# Designing a nanobody against a DUF465 domain-containing protein

Our target was a DUF465 domain-containing protein from a Gammaproteobacteria bacterium.

Target sequence: MRCNPTGVQVINNPLTNEEIQALRKKLDQLRLEHRDLDDIIDHLIHSDYPDQLQLKRLKTRKLRLKDLIKQVESRLIPDLDA

Starting nanobody, numbered sequentially along the chain: QVQLQESGGGLVQAGGSLRLSCAASGSISGIRSHGWYRQAPGKLRELVAAISLSGITYYADSVKGRFTISRDNAKNTVYLQMNSLKAEDTAVYYCNASNSTDGGRTSYWGQGTQVTVSS

The two are predicted to dock like this:
Amino acid sequence: MRCNPTGVQVINNPLTNEEIQALRKKLDQLRLEHRDLDDIIDHLIHSDYPDQLQLKRLKTRKLRLKDLIKQVESRLIPDLDA
Amino acid sequence: QVQLQESGGGLVQAGGSLRLSCAASGSISGIRSHGWYRQAPGKLRELVAAISLSGITYYADSVKGRFTISRDNAKNTVYLQMNSLKAEDTAVYYCNASNSTDGGRTSYWGQGTQVTVSS
């Protein structure tokens, strides 16, 4: 137990092996969804006549997936990204 | 290289059905997604339907509920089932297969197949 009120110790947030496996599985799922959505958006933007409302909805969903991916990555490797 | 062969086009009465096929051959392991596009004379080419590697689909509003895109991975073939056809569906239909990555997009086109809907 590391207890030091002057700030030498950081509160430890360890992940169990089960939690790590669950996060890795979720990360794989989120990355797959992001890739699939990107492929659909690419087809739409390379048409001559894209529906702008649908394109906006798909791009918004893609941004949400990217944010979720960053959150999961940060939990697995806290030093990976500031 | 990837080669795409469309088939299944032709002349059909309004209200009828057609099933387009797009068979892929060659170096197909990198292909992630497919799209069906159409172009009528004097009009721009529009995306009709698309399908991702895991099966997420997109449909243009003009065809929703009438057209269904699907893929048979064992045959390396993508289909477009077209039901309740209308005169406005008359166009050349093109299959597209693509590998989209952060490094760019590589795509391949078939030669097109004519669909003509008579009233």

Every structure and outcome here came from computer prediction, and none was measured.

## 1. S33K/H34L/G35T/S52V

Relative to the starting design, S33K/H34L/G35T/S52V was predicted to bind far worse. Originally, Ser33 in the binder's CDR1 hydrogen-bonded to target His43, which its neighbors His34 and Gly35 only grazed, and Ser52 in CDR2 lay against target Asp36 and Ile40. The candidate could not be placed reliably, so we could not single out a cause.

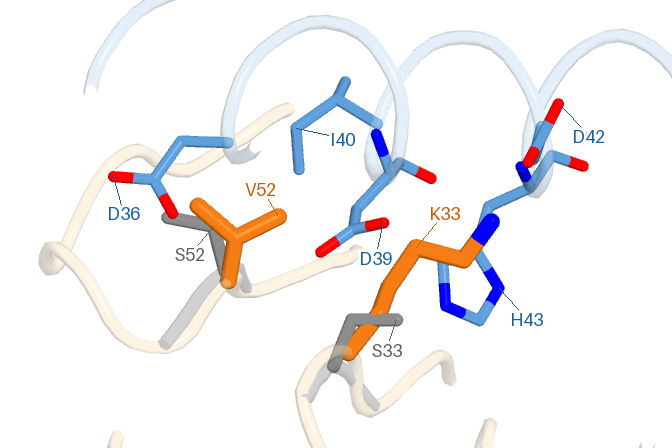
S52V and S33K laid onto the earlier pose near Asp36, Asp39, Ile40, Asp42 and His43, with old side chains gray, new ones orange and target residues blue. In every panel, a dashed line is a polar contact in that particular model; the text goes by what most predictions agree on, which may be fewer bonds.

## 2. S52A

The predicted effect of S52A on binding, judged against the starting design, was an improvement. Alanine kept serine's contacts with target Asp36 and Ile40. Shedding the hydroxyl probably suited the nonpolar isoleucine, although CDR3 contacts also shifted. We carried Ala52 forward.

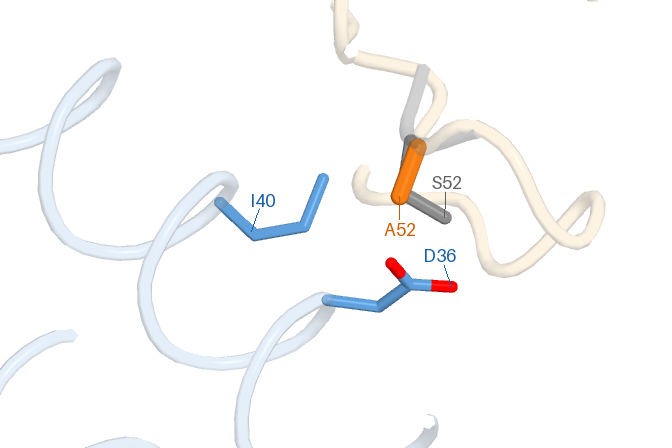
S52A beside target Asp36 and Ile40.

## 3. I28T/A52N

For I28T/A52N, modelled association was disfavored relative to the best design so far. Binder position 28, in CDR1, made no lasting contact either way. Asn52 hydrogen-bonded to target Asp36 and Asp39 but left Ile40, and binder Ser54 lost its backbone bond to Asp36. The new polar contacts may not have repaid those losses.

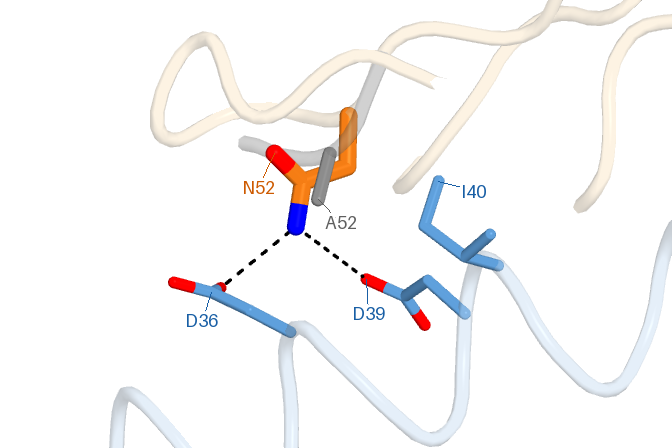
A52N with target Asp36, Asp39 and Ile40.

## 4. R32Y/S33I/L53A/S98V

In the R32Y/S33I/L53A/S98V candidate, predicted recognition of the target was far poorer. No dependable complex emerged. Tyrosine could not reproduce Arg32's salt bridge to target Asp39, nor isoleucine Ser33's hydrogen bond to target His43, while binder Leu53 and Ser98 had been marginal contacts. Those polar losses were plausible causes, but neither was isolated.

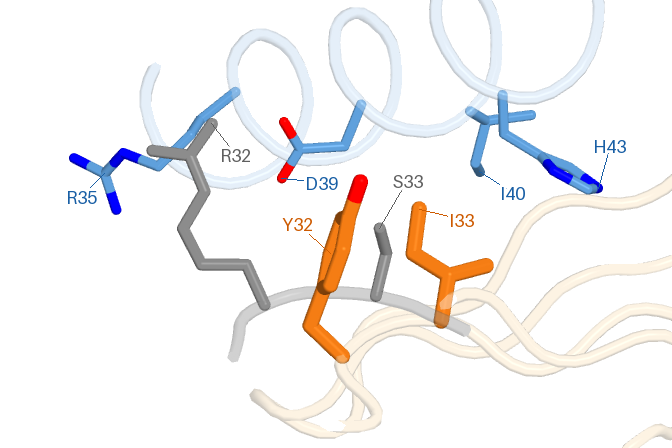
R32Y and S33I with target Arg35, Asp39, Ile40 and His43.

## 5. A50K/R105V

In the modelled complex, A50K/R105V bound far less favorably than the best design so far. Its placement was uncertain. Ala50 in CDR2 had rested against target His43, and Arg105 in CDR3 had formed salt bridges with target Asp39 and Asp42. Crowding by lysine, loss of arginine's charge, or both could have been responsible.

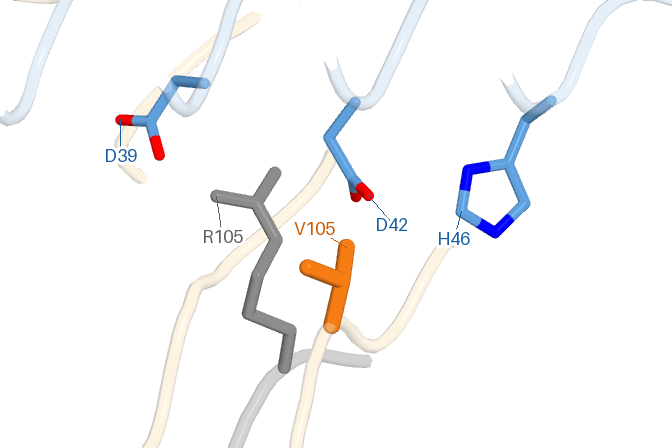
R105V laid onto the earlier pose near target Asp39, Asp42 and His46.

## 6. S33Y

Relative to the best design so far, S33Y was expected to bind worse. Tyrosine lay against target Ile40 and His43 but gave up serine's hydrogen bond to that histidine. The binder's framework Tyr37 also lost its bond to the His43 backbone, suggesting that the ring disturbed the surrounding fit.

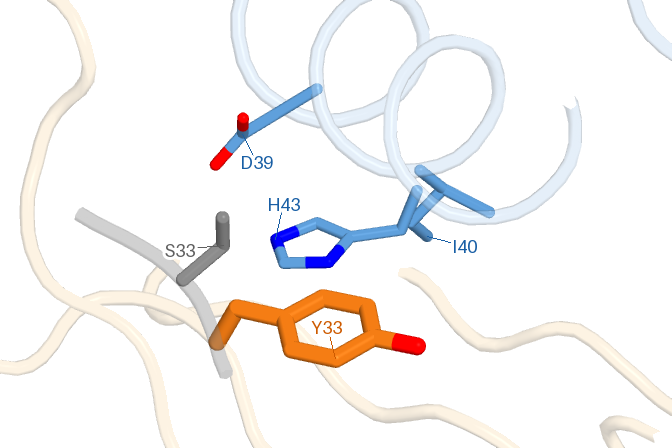
S33Y with target Asp39, Ile40 and His43.

## 7. Y58G

The computed effect of Y58G was a reduction in binding. Tyr58 in CDR2 had covered target Ile40, Leu44, Gln54 and Leu58, a largely hydrophobic patch that glycine could scarcely reach. The backbone pairing of binder Arg45 with target Asp48 also disappeared, so the ring probably helped seat the framework too.

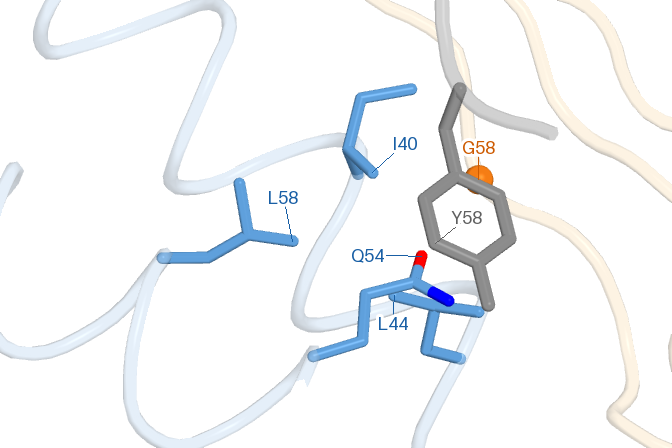
Y58G with target Ile40, Leu44, Gln54 and Leu58.

## 8. A52F

With A52F, predicted association was strongly disfavored. Phenylalanine kept alanine's partners and reached further, to target Asp39 and His43. Meanwhile, binder Ala50 and Asn96 came away from His43. We inferred that the ring was too large and displaced its neighbors.

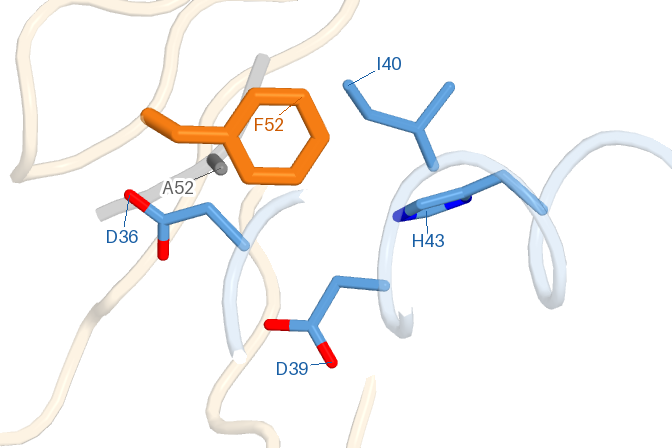
A52F with target Asp36, Asp39, Ile40 and His43.

## 9. G35S/L53R

In the G35S/L53R candidate, modelled recognition was much poorer. Binder Ser35 gained a hydrogen bond to target His43, which glycine had only brushed. Binder Arg53, like the leucine before it, hardly met target Asp36. The contacts did not explain so large a drop.

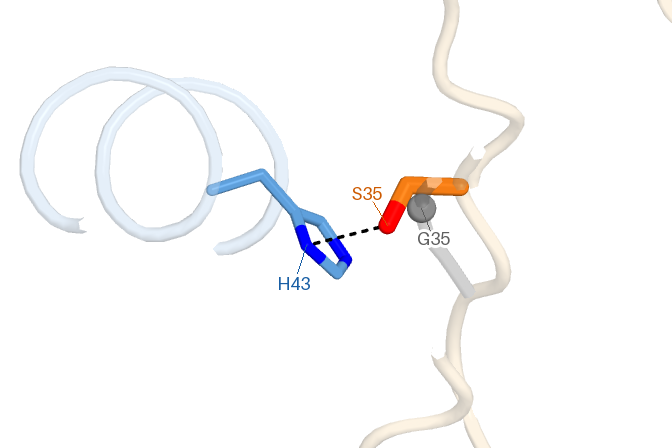
G35S beside target His43.

## 10. S33T/I51R

S33T/I51R was computed to bind less favorably than the best design so far. Binder Thr33 still touched target His43 but lost serine's hydrogen bond, while position 51 in CDR2 stayed at the fringe of target Ile40. Even an extra methyl group may have upset position 33, though Arg51 could have contributed.

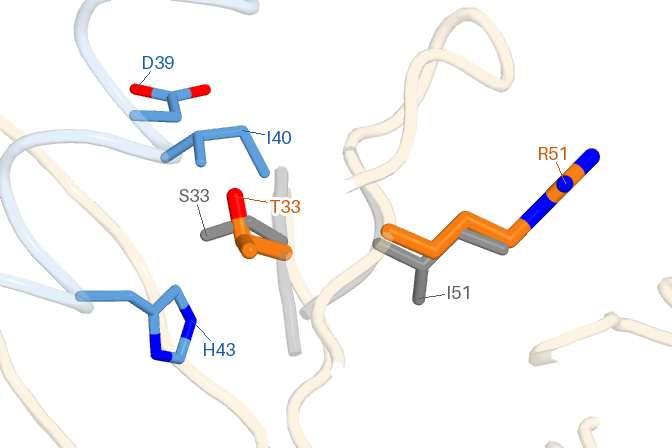
S33T and I51R with target Asp39, Ile40 and His43.

## 11. G35P/L53G

Compared with the best design so far, G35P/L53G was predicted to bind worse. Binder Pro35 pressed against target His43, and Gly53 remained marginal. Binder Arg32 lost its salt bridge to Asp39, and Tyr37 its bond to the His43 backbone. Proline and glycine both alter backbone flexibility, so either might have shifted these contacts.

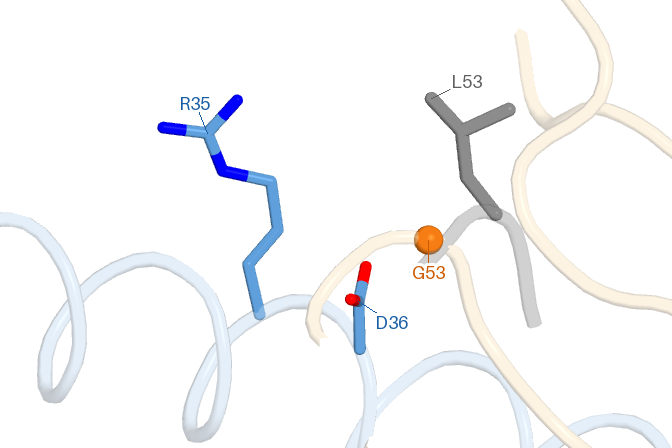
L53G near target Arg35 and Asp36.

## 12. L53S/I56L

The predicted effect of L53S/I56L was an improvement over the best design so far. Where Leu53 had only skimmed target Arg35 and Asp36, serine hydrogen-bonded to both. Also in CDR2, Leu56 exchanged isoleucine's contact with target Glu33 for Asp36, Leu37 and Ile40. Each seemed better matched to its surroundings, polar for serine and largely hydrophobic for leucine, but we could not divide the credit. Both joined Ala52.

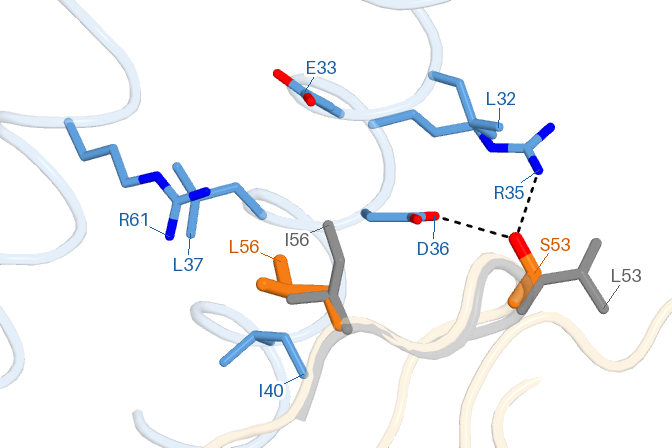
I56L and L53S with target Leu32, Glu33, Arg35, Asp36, Leu37, Ile40 and Arg61.

## 13. A52Y/R105M

For A52Y/R105M, computed association was heavily disfavored relative to the best design so far. Binder Tyr52 reached no partners beyond alanine's, and neutral Met105 abandoned arginine's salt bridges with target Asp38, Asp39 and Asp42. Binder Ser33 also lost its bond to His43. Bulk at 52 and lost charge at 105 were both likely liabilities.

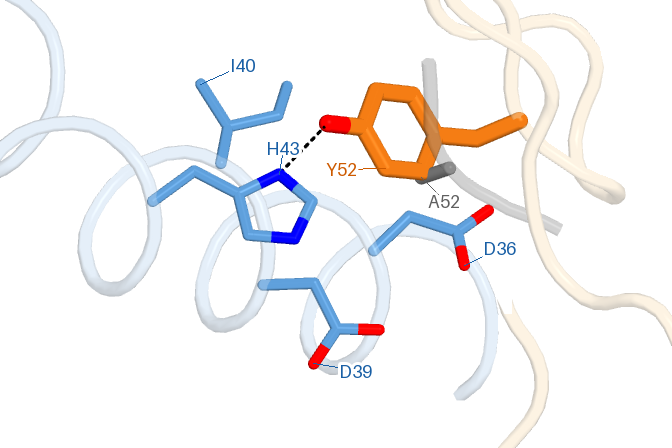
A52Y with target Asp36, Asp39, Ile40 and His43.

## 14. S98K/T101V

With S98K/T101V, predicted recognition was poorer. In CDR3, Lys98 formed a salt bridge with target Asp42 and leaned on His43, which serine had hardly reached. Position 101 had no stable contact before or after. Binder Arg32 lost some contact with Asp39, but the interface offered no clear explanation.

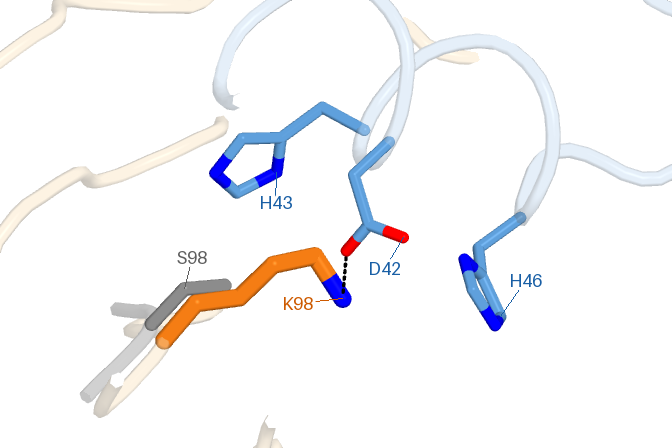
S98K with target Asp42, His43 and His46.

## 15. S54G/S98K

In the model, S54G/S98K bound about as favorably as the best design so far. Binder Lys98 again paired with target Asp42. Gly54 gave up serine's contact with target Leu32 and its side-chain bond to Asp36, which binder Ser53 also released. However, the backbones of binder Gly55 and Leu56 now bonded to Asp36. Gains and losses apparently balanced, and neither substitution was adopted here.

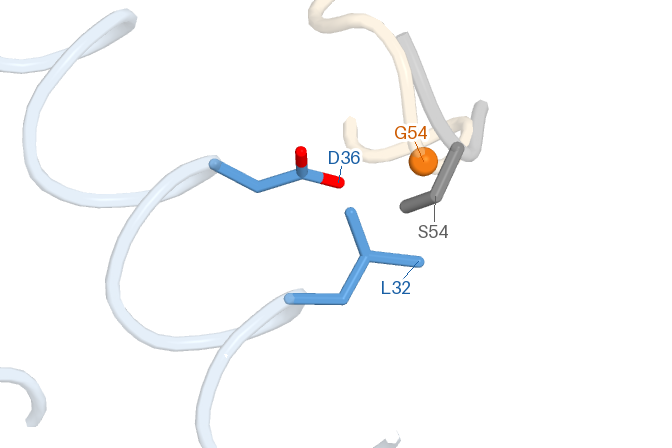
S54G with target Leu32 and Asp36.

## 16. H34M

Relative to the best design so far, H34M was predicted to bind worse. Both side chains only grazed target His43, so the contacts left this unexplained. The binder's histidine may have helped support CDR1.

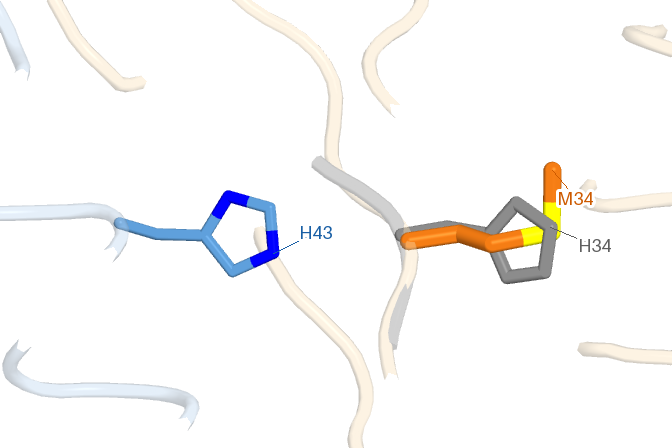
H34M near target His43.

## 17. G30S

The computed effect of G30S was roughly neutral. Neither residue at this CDR1 position engaged the target, while binder Arg105 traded its Asp39 salt bridge for contact with His46. We retained glycine.

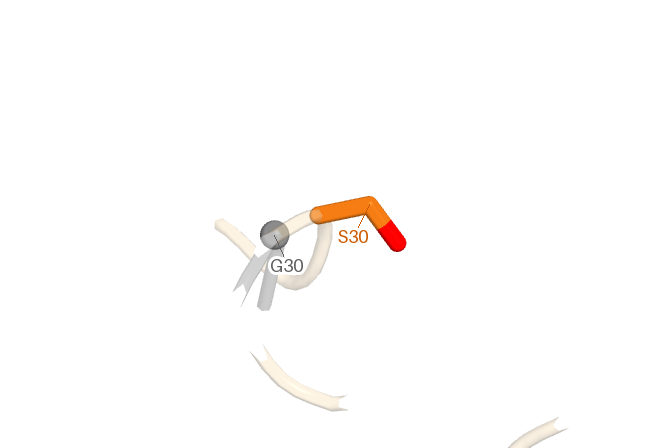
G30S, with no target residue close enough to draw.

## 18. S54G/S98K/T101V/D102Y

For S54G/S98K/T101V/D102Y, predicted association was favored over the best design so far. As in candidate 15, the CDR2 backbone gripped target Asp36 and binder Lys98 paired with Asp42. Binder Val101 and Tyr102 made no lasting contact, so the interface did not explain the gain over that candidate. Removing binder Asp102 may have eased repulsion from the acidic target surface, but D102Y was never tested alone. We kept all four.

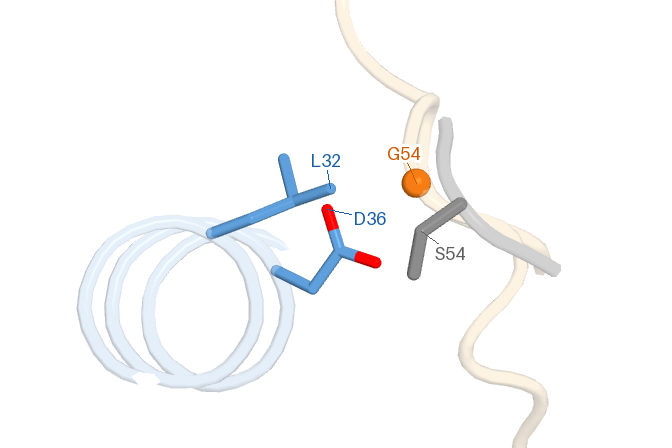
S54G with target Leu32 and Asp36.

## What the predictions favored

Candidate 18 was the best overall. Carrying S52A/L53S/S54G/I56L/S98K/T101V/D102Y, it had a confidently modelled interface and was predicted to bind far better than the starting design.

Final sequence: QVQLQESGGGLVQAGGSLRLSCAASGSISGIRSHGWYRQAPGKLRELVAAIASGGLTYYADSVKGRFTISRDNAKNTVYLQMNSLKAEDTAVYYCNAKNSVYGGRTSYWGQGTQVTVSS

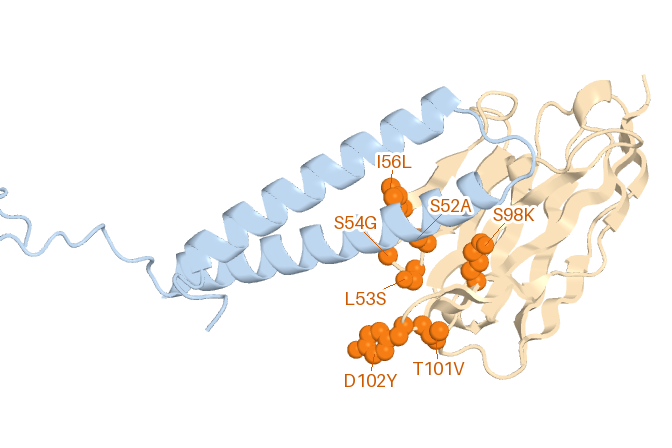
The final complex, with the target pale blue, the binder pale orange and side chains that differ from the start as orange spheres.

The predictions favored positive side chains facing the target's acidic Asp38, Asp39 and Asp42, supplied by binder Arg32, Lys98 and Arg105, although lysine improved matters only in a larger combination. Target Asp36 was held by the CDR2 backbone at 54 to 56, and target Arg35 by the small, polar Ser53.

Around target His43, the models favored the binder's original Ser33, His34, Gly35 and Ala50, with framework Tyr37 contributing hydrogen bonds and Arg45 pairing with target Asp48 nearby. The hydrophobic stretch of target Leu37, Ile40, Leu44 and Leu58 suited a small alanine at binder position 52, leucine at 56 and an aromatic ring at 58.

The predictions argued against bulk at binder positions 33 and 52 and against stripping away Tyr58. Less directly, they discouraged removing the charges at 32 and 105. An added hydrogen bond or salt bridge was not enough by itself, and the favored designs left the contacts around target His43 largely intact.